# Fitting an antibody to a DNA repair methyltransferase

How can an antibody grip a surface where charged loops run alongside exposed aromatic and aliphatic side chains? Polar groups need partners to replace the water they lose, while nonpolar groups need a close fit. That is the problem posed by this site on a DNA binding methylated-DNA--cysteine S-methyltransferase from Chytridiomycota incertae sedis. All structures and binding effects here are computed, not observed.

Target: MAEYEDFRRKVLAAIRQIPEGKVTTYGHVAKLVGKPKHSRHVGAILRTLTRAEEGDVPWQRVINHRGRVSLRDPRDSVRRQAEILQAEGVEIHQDEWLQWTVSLRRHGWFPEARDIRL

Starting antibody Fv: VH: EVQLQQPGPVLVKPGASVRMSCKASGYNFTNGGYNWVKQSHGKSLEWIGIIVPYNGKTKYNQKFKGKATLTVDTSSSTAYMELNSLTSEDSAVYYCTRSDFGTDKGVTLQYWGQGTSVTVSS VL: DVVLTQTPLSLPVNIGDQASISCKSTKSLLDSDGDNLLDWYLQKPGQSPQLLIYLASNRESGVPDRFSGSGSGTDFTLKISRVEAEDLGVYYCFQYINTATFGSGTKLEIK

This is the structural model for those sequences.
Amino acid sequence: MAEYEDFRRKVLAAIRQIPEGKVTTYGHVAKLVGKPKHSRHVGAILRTLTRAEEGDVPWQRVINHRGRVSLRDPRDSVRRQAEILQAEGVEIHQDEWLQWTVSLRRHGWFPEARDIRL
Amino acid sequence: EVQLQQPGPVLVKPGASVRMSCKASGYNFTNGGYNWVKQSHGKSLEWIGIIVPYNGKTKYNQKFKGKATLTVDTSSSTAYMELNSLTSEDSAVYYCTRSDFGTDKGVTLQYWGQGTSVTVSS
Amino acid sequence: DVVLTQTPLSLPVNIGDQASISCKSTKSLLDSDGDNLLDWYLQKPGQSPQLLIYLASNRESGVPDRFSGSGSGTDFTLKISRVEAEDLGVYYCFQYINTATFGSGTKLEIK
């Protein structure tokens, strides 16, 4: 209980620090908070954002490890997430299978844990 | 969860066209790609193409260009395939499938409809 | 066009036997991210195909651990460590490196 609430707080704190125009991965967020094997739990946390948290936490800046725009919640829109990222200056491409992708080399944000505040 | 509903068997005349539907329920219709797959009687599977509802773009197997036309109606969460100029070689079961975007599975045919049997008879 | 050749085309086995199905591609299925774009499907009699293995080696949720996929590049294998009666059907490999194609199928027959 207390461990989960602490994990959730740290996950949201890490995500709030992703700069506009940058993205990171679910796995890297998990690594930053000291739980590198818990990337699925990062996704679960983002599915439970309150309305206030959605306005404050840049959930759109978290994508999958292949650089694909990815669902945090099955009810969300992949198109909406991609459009928000484009408005933030993230260059969006389509792969040969028409999926929306972001260059992690150009737009990736992968700090070390010592470089962020939790 | 995603479910794909396809109509029951259809009987059509040679030279005609047929348009079959794939009604999606469950998660957001526009977060995936919709594929169509042909299975000729008792044999192999052939991928026909994919349509992405989010932007309406398509990709076709070269064999089916000019034969099949893929469209979507996002307001009804339905994907469509039209086959034209039907011959007996078009008699088959046609499956619709969905590939979820936003997973780590790639363009995997994750969800399958039950198939529509098309019989072209003289 | 990428051609997938499956062997054998028919595989008779007894319950409890190990089964092995080969899928060979005319072109490498390894993408620039290091993933092999090869899936395995099972079509049981009278049913739609169902996903078993994605990206060469990952079991789909709900697929028993007796199923395993392996291989890279052009050569891939699906193994069933102990065949059960419910495993009867036709197994297809499927690739999507550029366009998509299915293998010819391998019919698993009990007896």

Numbering is sequential along each chain. Antibody residues carry HC (heavy chain) or LC (light chain), and unlabelled residues belong to the target. Each variant is compared with the working design, the best so far.

## HC N55->D

Q: HC N55, in CDR-H2, only grazes the target's Q94. What does an acid do here?

A: Predicted binding is improved, and the substitution is kept. HC D55 hydrogen-bonds to Q94, probably because a carboxylate is a good acceptor for the glutamine amide.

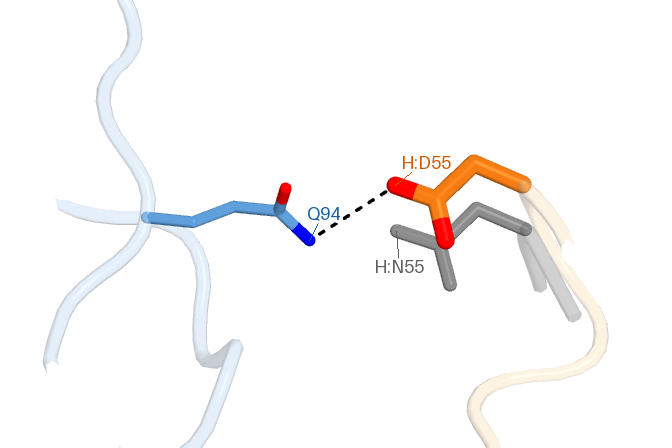
HC N55->D beside Q94, with the old side chain gray, the new one orange and target residues blue. Dashes in these pictures mark polar contacts in a single prediction; the text goes by what most predictions agree on, which may be fewer bonds.

## HC F101->Y / HC G106->I

Q: In CDR-H3, HC F101 rests on L98, Q99 and W100, while HC G106 skims R68 and Q99. How does enlarging both fare?

A: The variant ranks worse and is dropped. It cannot be placed reliably on the target, so contacts offer no explanation; either addition might crowd the loop.

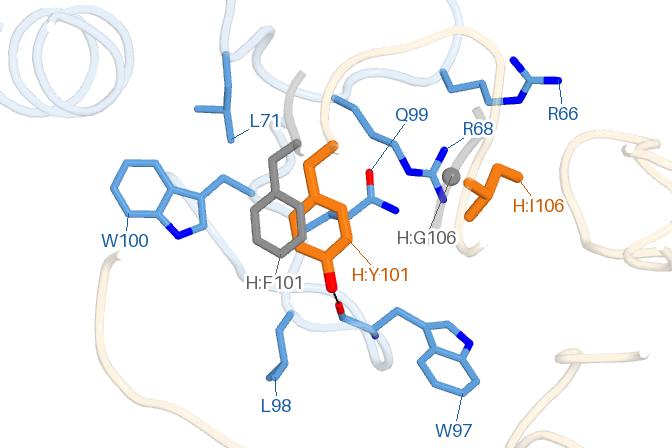
HC F101->Y / HC G106->I with R68, L98, Q99 and W100.

## HC N28->D / HC N31->R

Q: In CDR-H1, HC N28 brushes D76 and S77. HC N31 lies against L71, S77 and V78 and hydrogen-bonds to the backbone of D76 and V78. What follows when both become charged?

A: The pair is predicted to be very harmful and is discarded. No dependable pose emerges. Arginine may fit poorly where the compact amide meets backbone, or the new acid may repel D76.

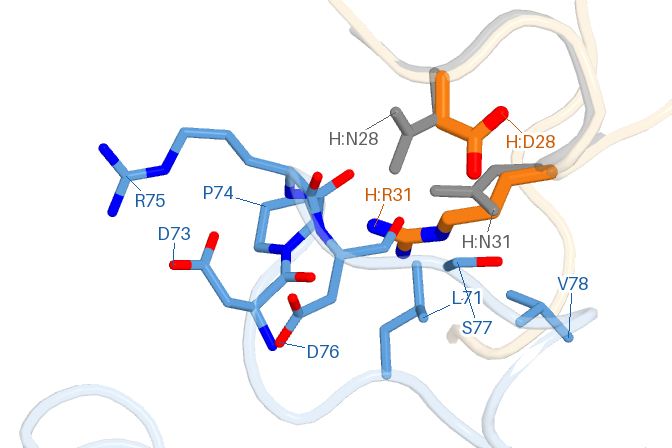
HC N28->D / HC N31->R, laid onto the earlier pose, with L71, D76, S77 and V78.

## HC I50->S

Q: HC I50, in CDR-H2, sits against W97. What is the effect of a small polar replacement?

A: This variant is predicted to bind far worse, so isoleucine stays. Its placement is uncertain, but the lone substitution suggests that the indole of W97 needs nonpolar support.

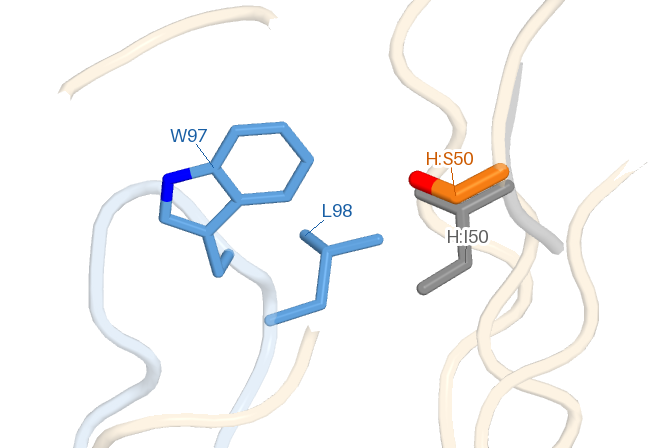
HC I50->S, laid onto the earlier pose, with W97 and L98.

## LC D33->Y / LC N98->G

Q: LC D33, in CDR-L1, lies against R66 and forms a salt bridge with it. LC N98, in CDR-L3, grazes E96 and W97. What happens with a ring at the first and no side chain at the second?

A: The variant ranks better and becomes the working design. LC Y33 lies along R66 and hydrogen-bonds to its backbone, while LC G98 hardly reaches W97. An aromatic face suits arginine and plausibly outweighs the lost salt bridge, though the substitutions are not tested separately.

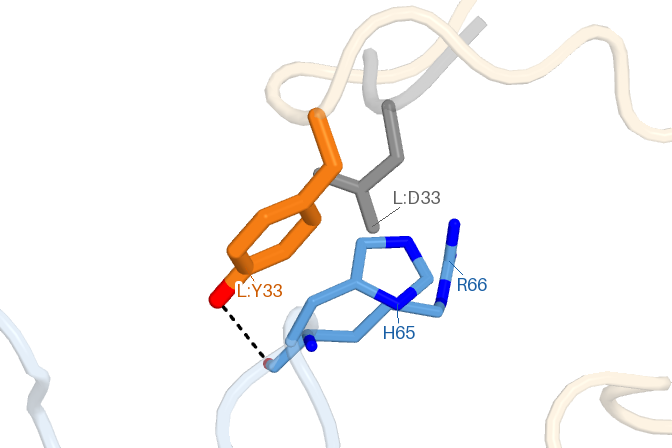
LC D33->Y with H65 and R66.

## HC Y27->Q / HC Y54->R

Q: HC Y27 in CDR-H1 covers P74 and R75, and HC Y54 in CDR-H2 covers R79 and W100. How do flexible polar side chains compare?

A: Predicted binding is greatly reduced, and both tyrosines stay. HC Q27 retains only R75, and HC R54 only W100. Hydrogen bonds from HC N28 to D76 and HC G102 to L71 also vanish. Lost ring surface and a positive charge near R79 are both plausible causes.

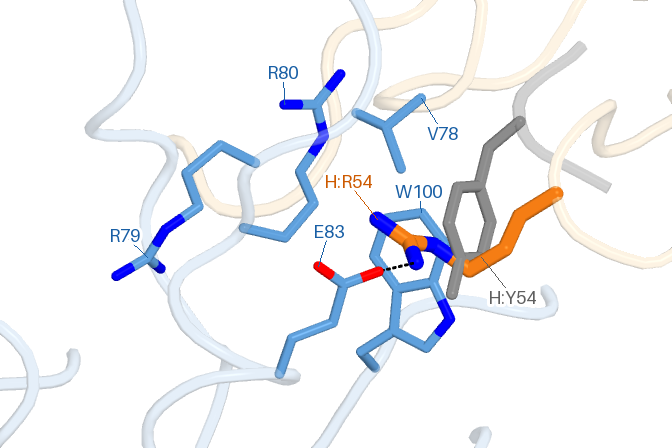
HC Y54->R with V78, R79 and W100.

## HC N28->T / HC D104->P

Q: HC N28 hydrogen-bonds to the D76 backbone, and HC D104 in CDR-H3 just reaches N64. What do threonine and proline bring?

A: The variant ranks far worse and is set aside. With no trustworthy pose, the cause is unclear. Proline could distort CDR-H3, but the threonine may also contribute.

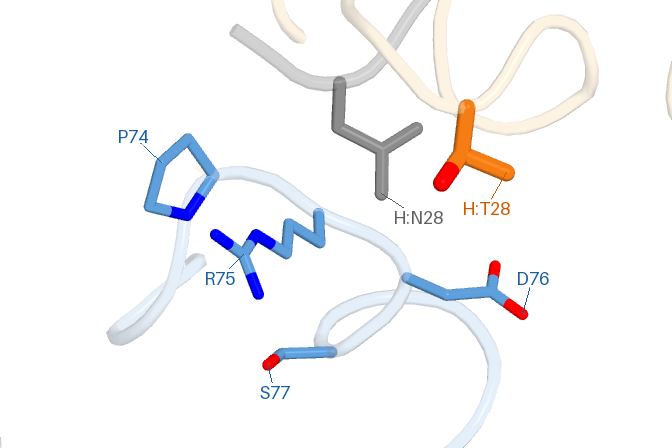
HC N28->T with P74, R75, D76 and S77.

## LC G98->I

Q: LC G98 has only a glancing contact with W97. Does a branched side chain change anything?

A: It is predicted to be harmless, without benefit, so glycine stays. LC I98 scarcely meets W97 either, suggesting a tolerant position at the rim.

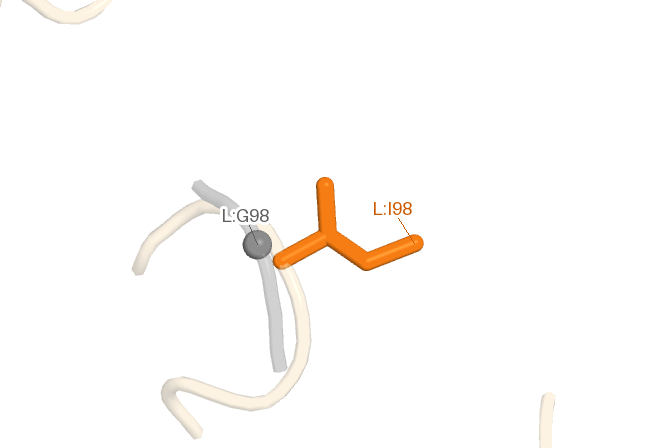
LC G98->I, with the old binder laid onto the new pose and no target residue close enough to draw.

## HC T30->E / HC S99->T

Q: Neither HC T30 in CDR-H1 nor HC S99 in CDR-H3 contacts the target steadily. What comes of changing them?

A: The pair is predicted to be helpful and is carried forward. HC E30 forms a salt bridge with R79, while HC T99 stays out of contact. HC Y27 loses R75, and HC N28 loses its bond to D76. The longer, acidic side chain probably supplies the gain, although an indirect effect of HC T99 remains possible.

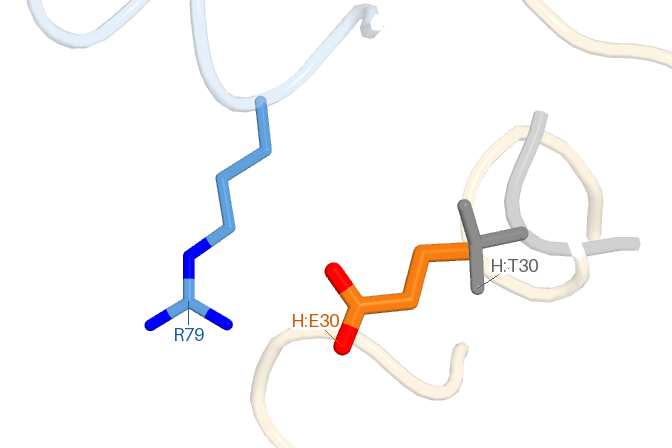
HC T30->E with R79.

## HC Y54->I / HC D55->N

Q: HC Y54 rests on W100, bonds to R79 through its own backbone, and hydrogen-bonds to the L98 backbone. HC D55 bonds to Q94. How do isoleucine and asparagine compare?

A: The variant is predicted to bind worse and is dropped. HC I54 touches V78, R79 and W100 and keeps the R79 bond, but has no hydroxyl for L98. HC N55 merely skims Q94 and W100, and HC D104 loses a bond to N64. Nonpolar contact apparently cannot replace these hydrogen bonds.

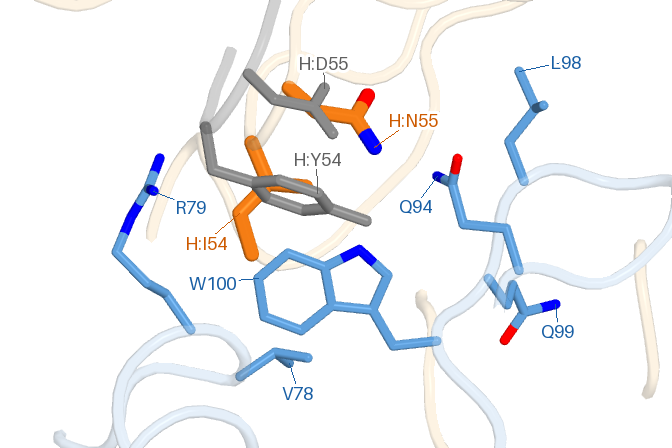
HC Y54->I / HC D55->N with V78, R79, Q94, L98 and W100.

## HC V52->A / HC D55->S

Q: HC V52 leans on L98, and HC D55 hydrogen-bonds to Q94. What if both of these CDR-H2 residues shrink?

A: Predicted binding is improved, and both substitutions are kept. HC A52 still meets L98, and HC S55 still bonds to Q94. HC Y54 gains contact with V78 and a bond to the W100 backbone, and the HC G102 backbone bonds to Q99. Smaller side chains may let the loops settle closer, despite looser contact from HC K57 to L98 and LC D35 to R66.

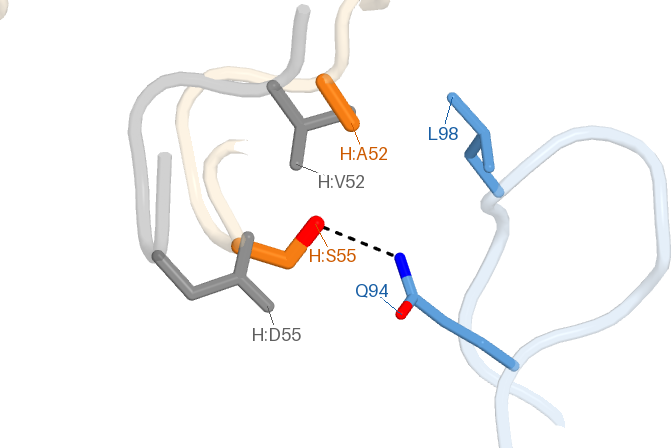
HC V52->A / HC D55->S with Q94 and L98.

## HC S55->D / HC T108->A

Q: HC S55 bonds to Q94, while HC T108 in CDR-H3 has no steady partner. What does restoring aspartate do alongside an alanine?

A: Predicted binding is essentially unchanged, and the working design stands. HC D55 now only grazes Q94, and HC A108 makes no steady contact. HC Y54 loses its newest contacts, perhaps offset by gains at Q99 and W97. This hints that the preceding improvement owes more to HC A52 than to serine.

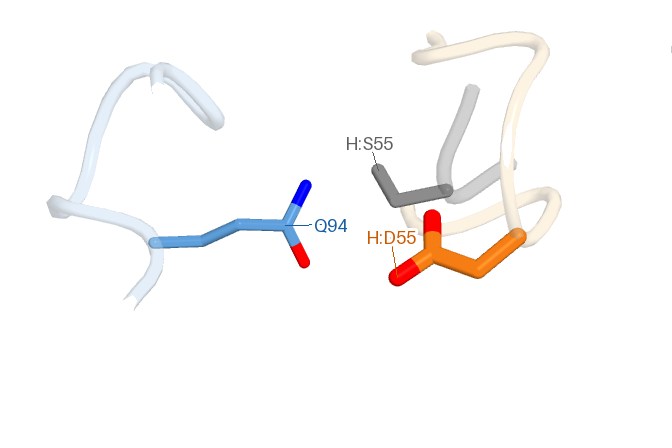
HC S55->D with Q94.

## HC A52->N / LC D31->S

Q: HC A52 touches L98, and LC D31 in CDR-L1 forms a salt bridge with R66. How do neutral polar replacements fare?

A: The variant ranks far worse and is discarded. HC N52 adds a bond to the L98 backbone, but HC Y54 loses its own bond there, its bond to R79 and its contact with V78. LC S31 lets go of R66. Either displacement of the tyrosine or the missing salt bridge could be responsible.

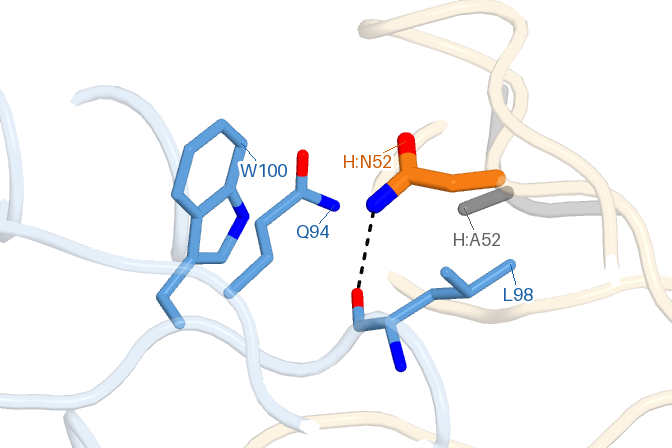
HC A52->N with Q94, L98 and W100.

## HC V107->L / LC D35->K

Q: HC V107 in CDR-H3 flanks W97, and LC D35 in CDR-L1 forms a salt bridge with R66. What follows from a larger hydrophobe and a reversed charge?

A: Together they are predicted to be harmless but no better, and neither is kept. HC L107 maintains contact with W97, while LC K35 hardly touches R66. HC I50 shifts from W97 to L98. LC D31 and LC Y33 may suffice for R66, or new hydrogen bonds to E96 and R68 may compensate.

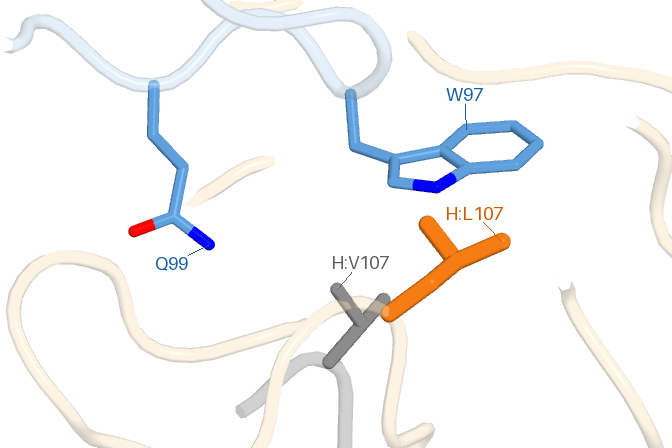
HC V107->L with W97 and Q99.

## HC F101->I / HC G102->A

Q: HC F101 covers L98 and Q99, and the HC G102 backbone bonds to Q99 and the L71 backbone. How do aliphatic side chains perform here?

A: The pair is predicted to be harmful and is dropped. HC I101 trades L98 for V78, and HC A102 touches L71 but loses the glycine's hydrogen bonds. HC Y54 also loses bonds to R79 and L98. The ring, the glycine or both probably allow a closer backbone approach.

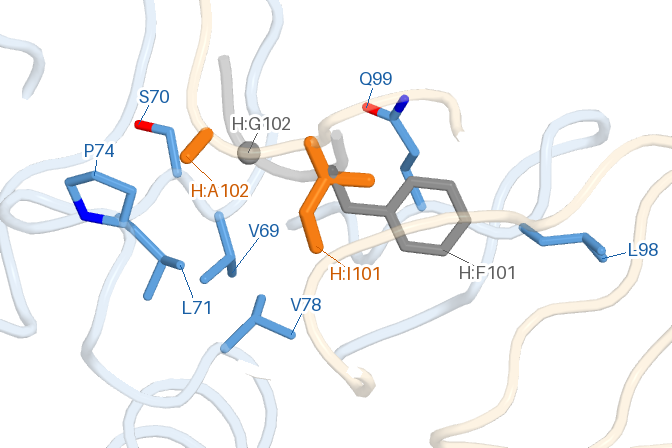
HC F101->I / HC G102->A with L71, V78, L98 and Q99.

## HC T103->N / LC A100->T

Q: HC T103 in CDR-H3 skims N64, and LC A100 in CDR-L3 skims W97. What do asparagine and threonine change?

A: The variant ranks about the same and is not adopted. The HC N103 backbone bonds to N64, and LC T100 settles against W97, while HC I50 moves from W97 to L98. Contacts seem to be redistributed with little net benefit.

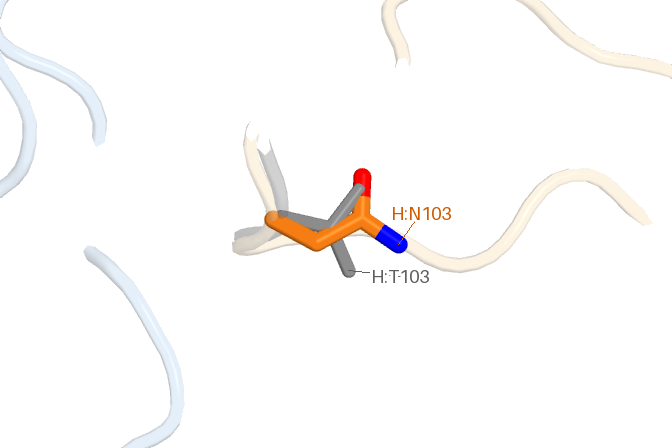
HC T103->N, with no target residue close enough to draw.

## The resulting design

The best design carries HC T30->E / HC V52->A / HC N55->S / HC S99->T / LC D33->Y / LC N98->G. It is predicted to bind far better than the start, with moderate confidence in the modelled interface.

Final Fv: VH: EVQLQQPGPVLVKPGASVRMSCKASGYNFENGGYNWVKQSHGKSLEWIGIIAPYSGKTKYNQKFKGKATLTVDTSSSTAYMELNSLTSEDSAVYYCTRTDFGTDKGVTLQYWGQGTSVTVSS VL: DVVLTQTPLSLPVNIGDQASISCKSTKSLLDSYGDNLLDWYLQKPGQSPQLLIYLASNRESGVPDRFSGSGSGTDFTLKISRVEAEDLGVYYCFQYIGTATFGSGTKLEIK

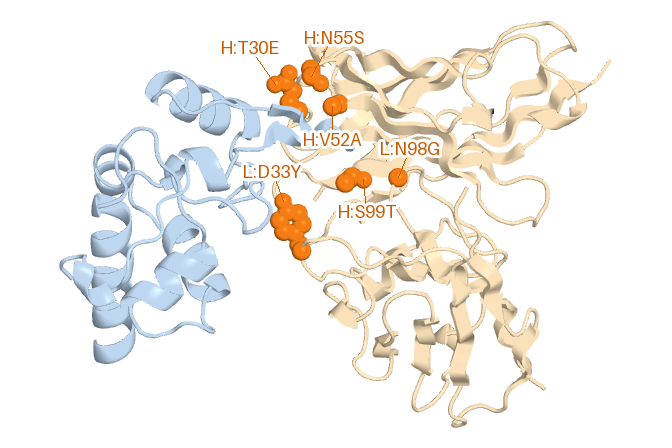
The final complex, with the target pale blue, the binder pale orange and side chains that differ from the start as orange spheres.

## What this target wants

The predictions favor a nonpolar cradle for W97, built from HC W47, HC I50, HC V107 and LC Y96. Beside it, they favor a small HC A52 against L98, rings at HC Y54 and HC F101, and HC G102 next to the L71 backbone. Serine or aspartate at HC 55 can serve Q94.

Around this core, the favored designs meet R79 with the acidic HC E30, and R66 with the acidic LC D31 and aromatic LC Y33. They keep HC Y27 over P74 and the HC N31 amide against the backbone of D76 and V78.

The clearest thing to avoid is a small polar residue at HC 50. Paired substitutions also caution against replacing the interface rings, adding arginine at HC 31 or HC 54, putting proline at HC 104, or gaining a hydrogen bond at the expense of those made by HC Y54.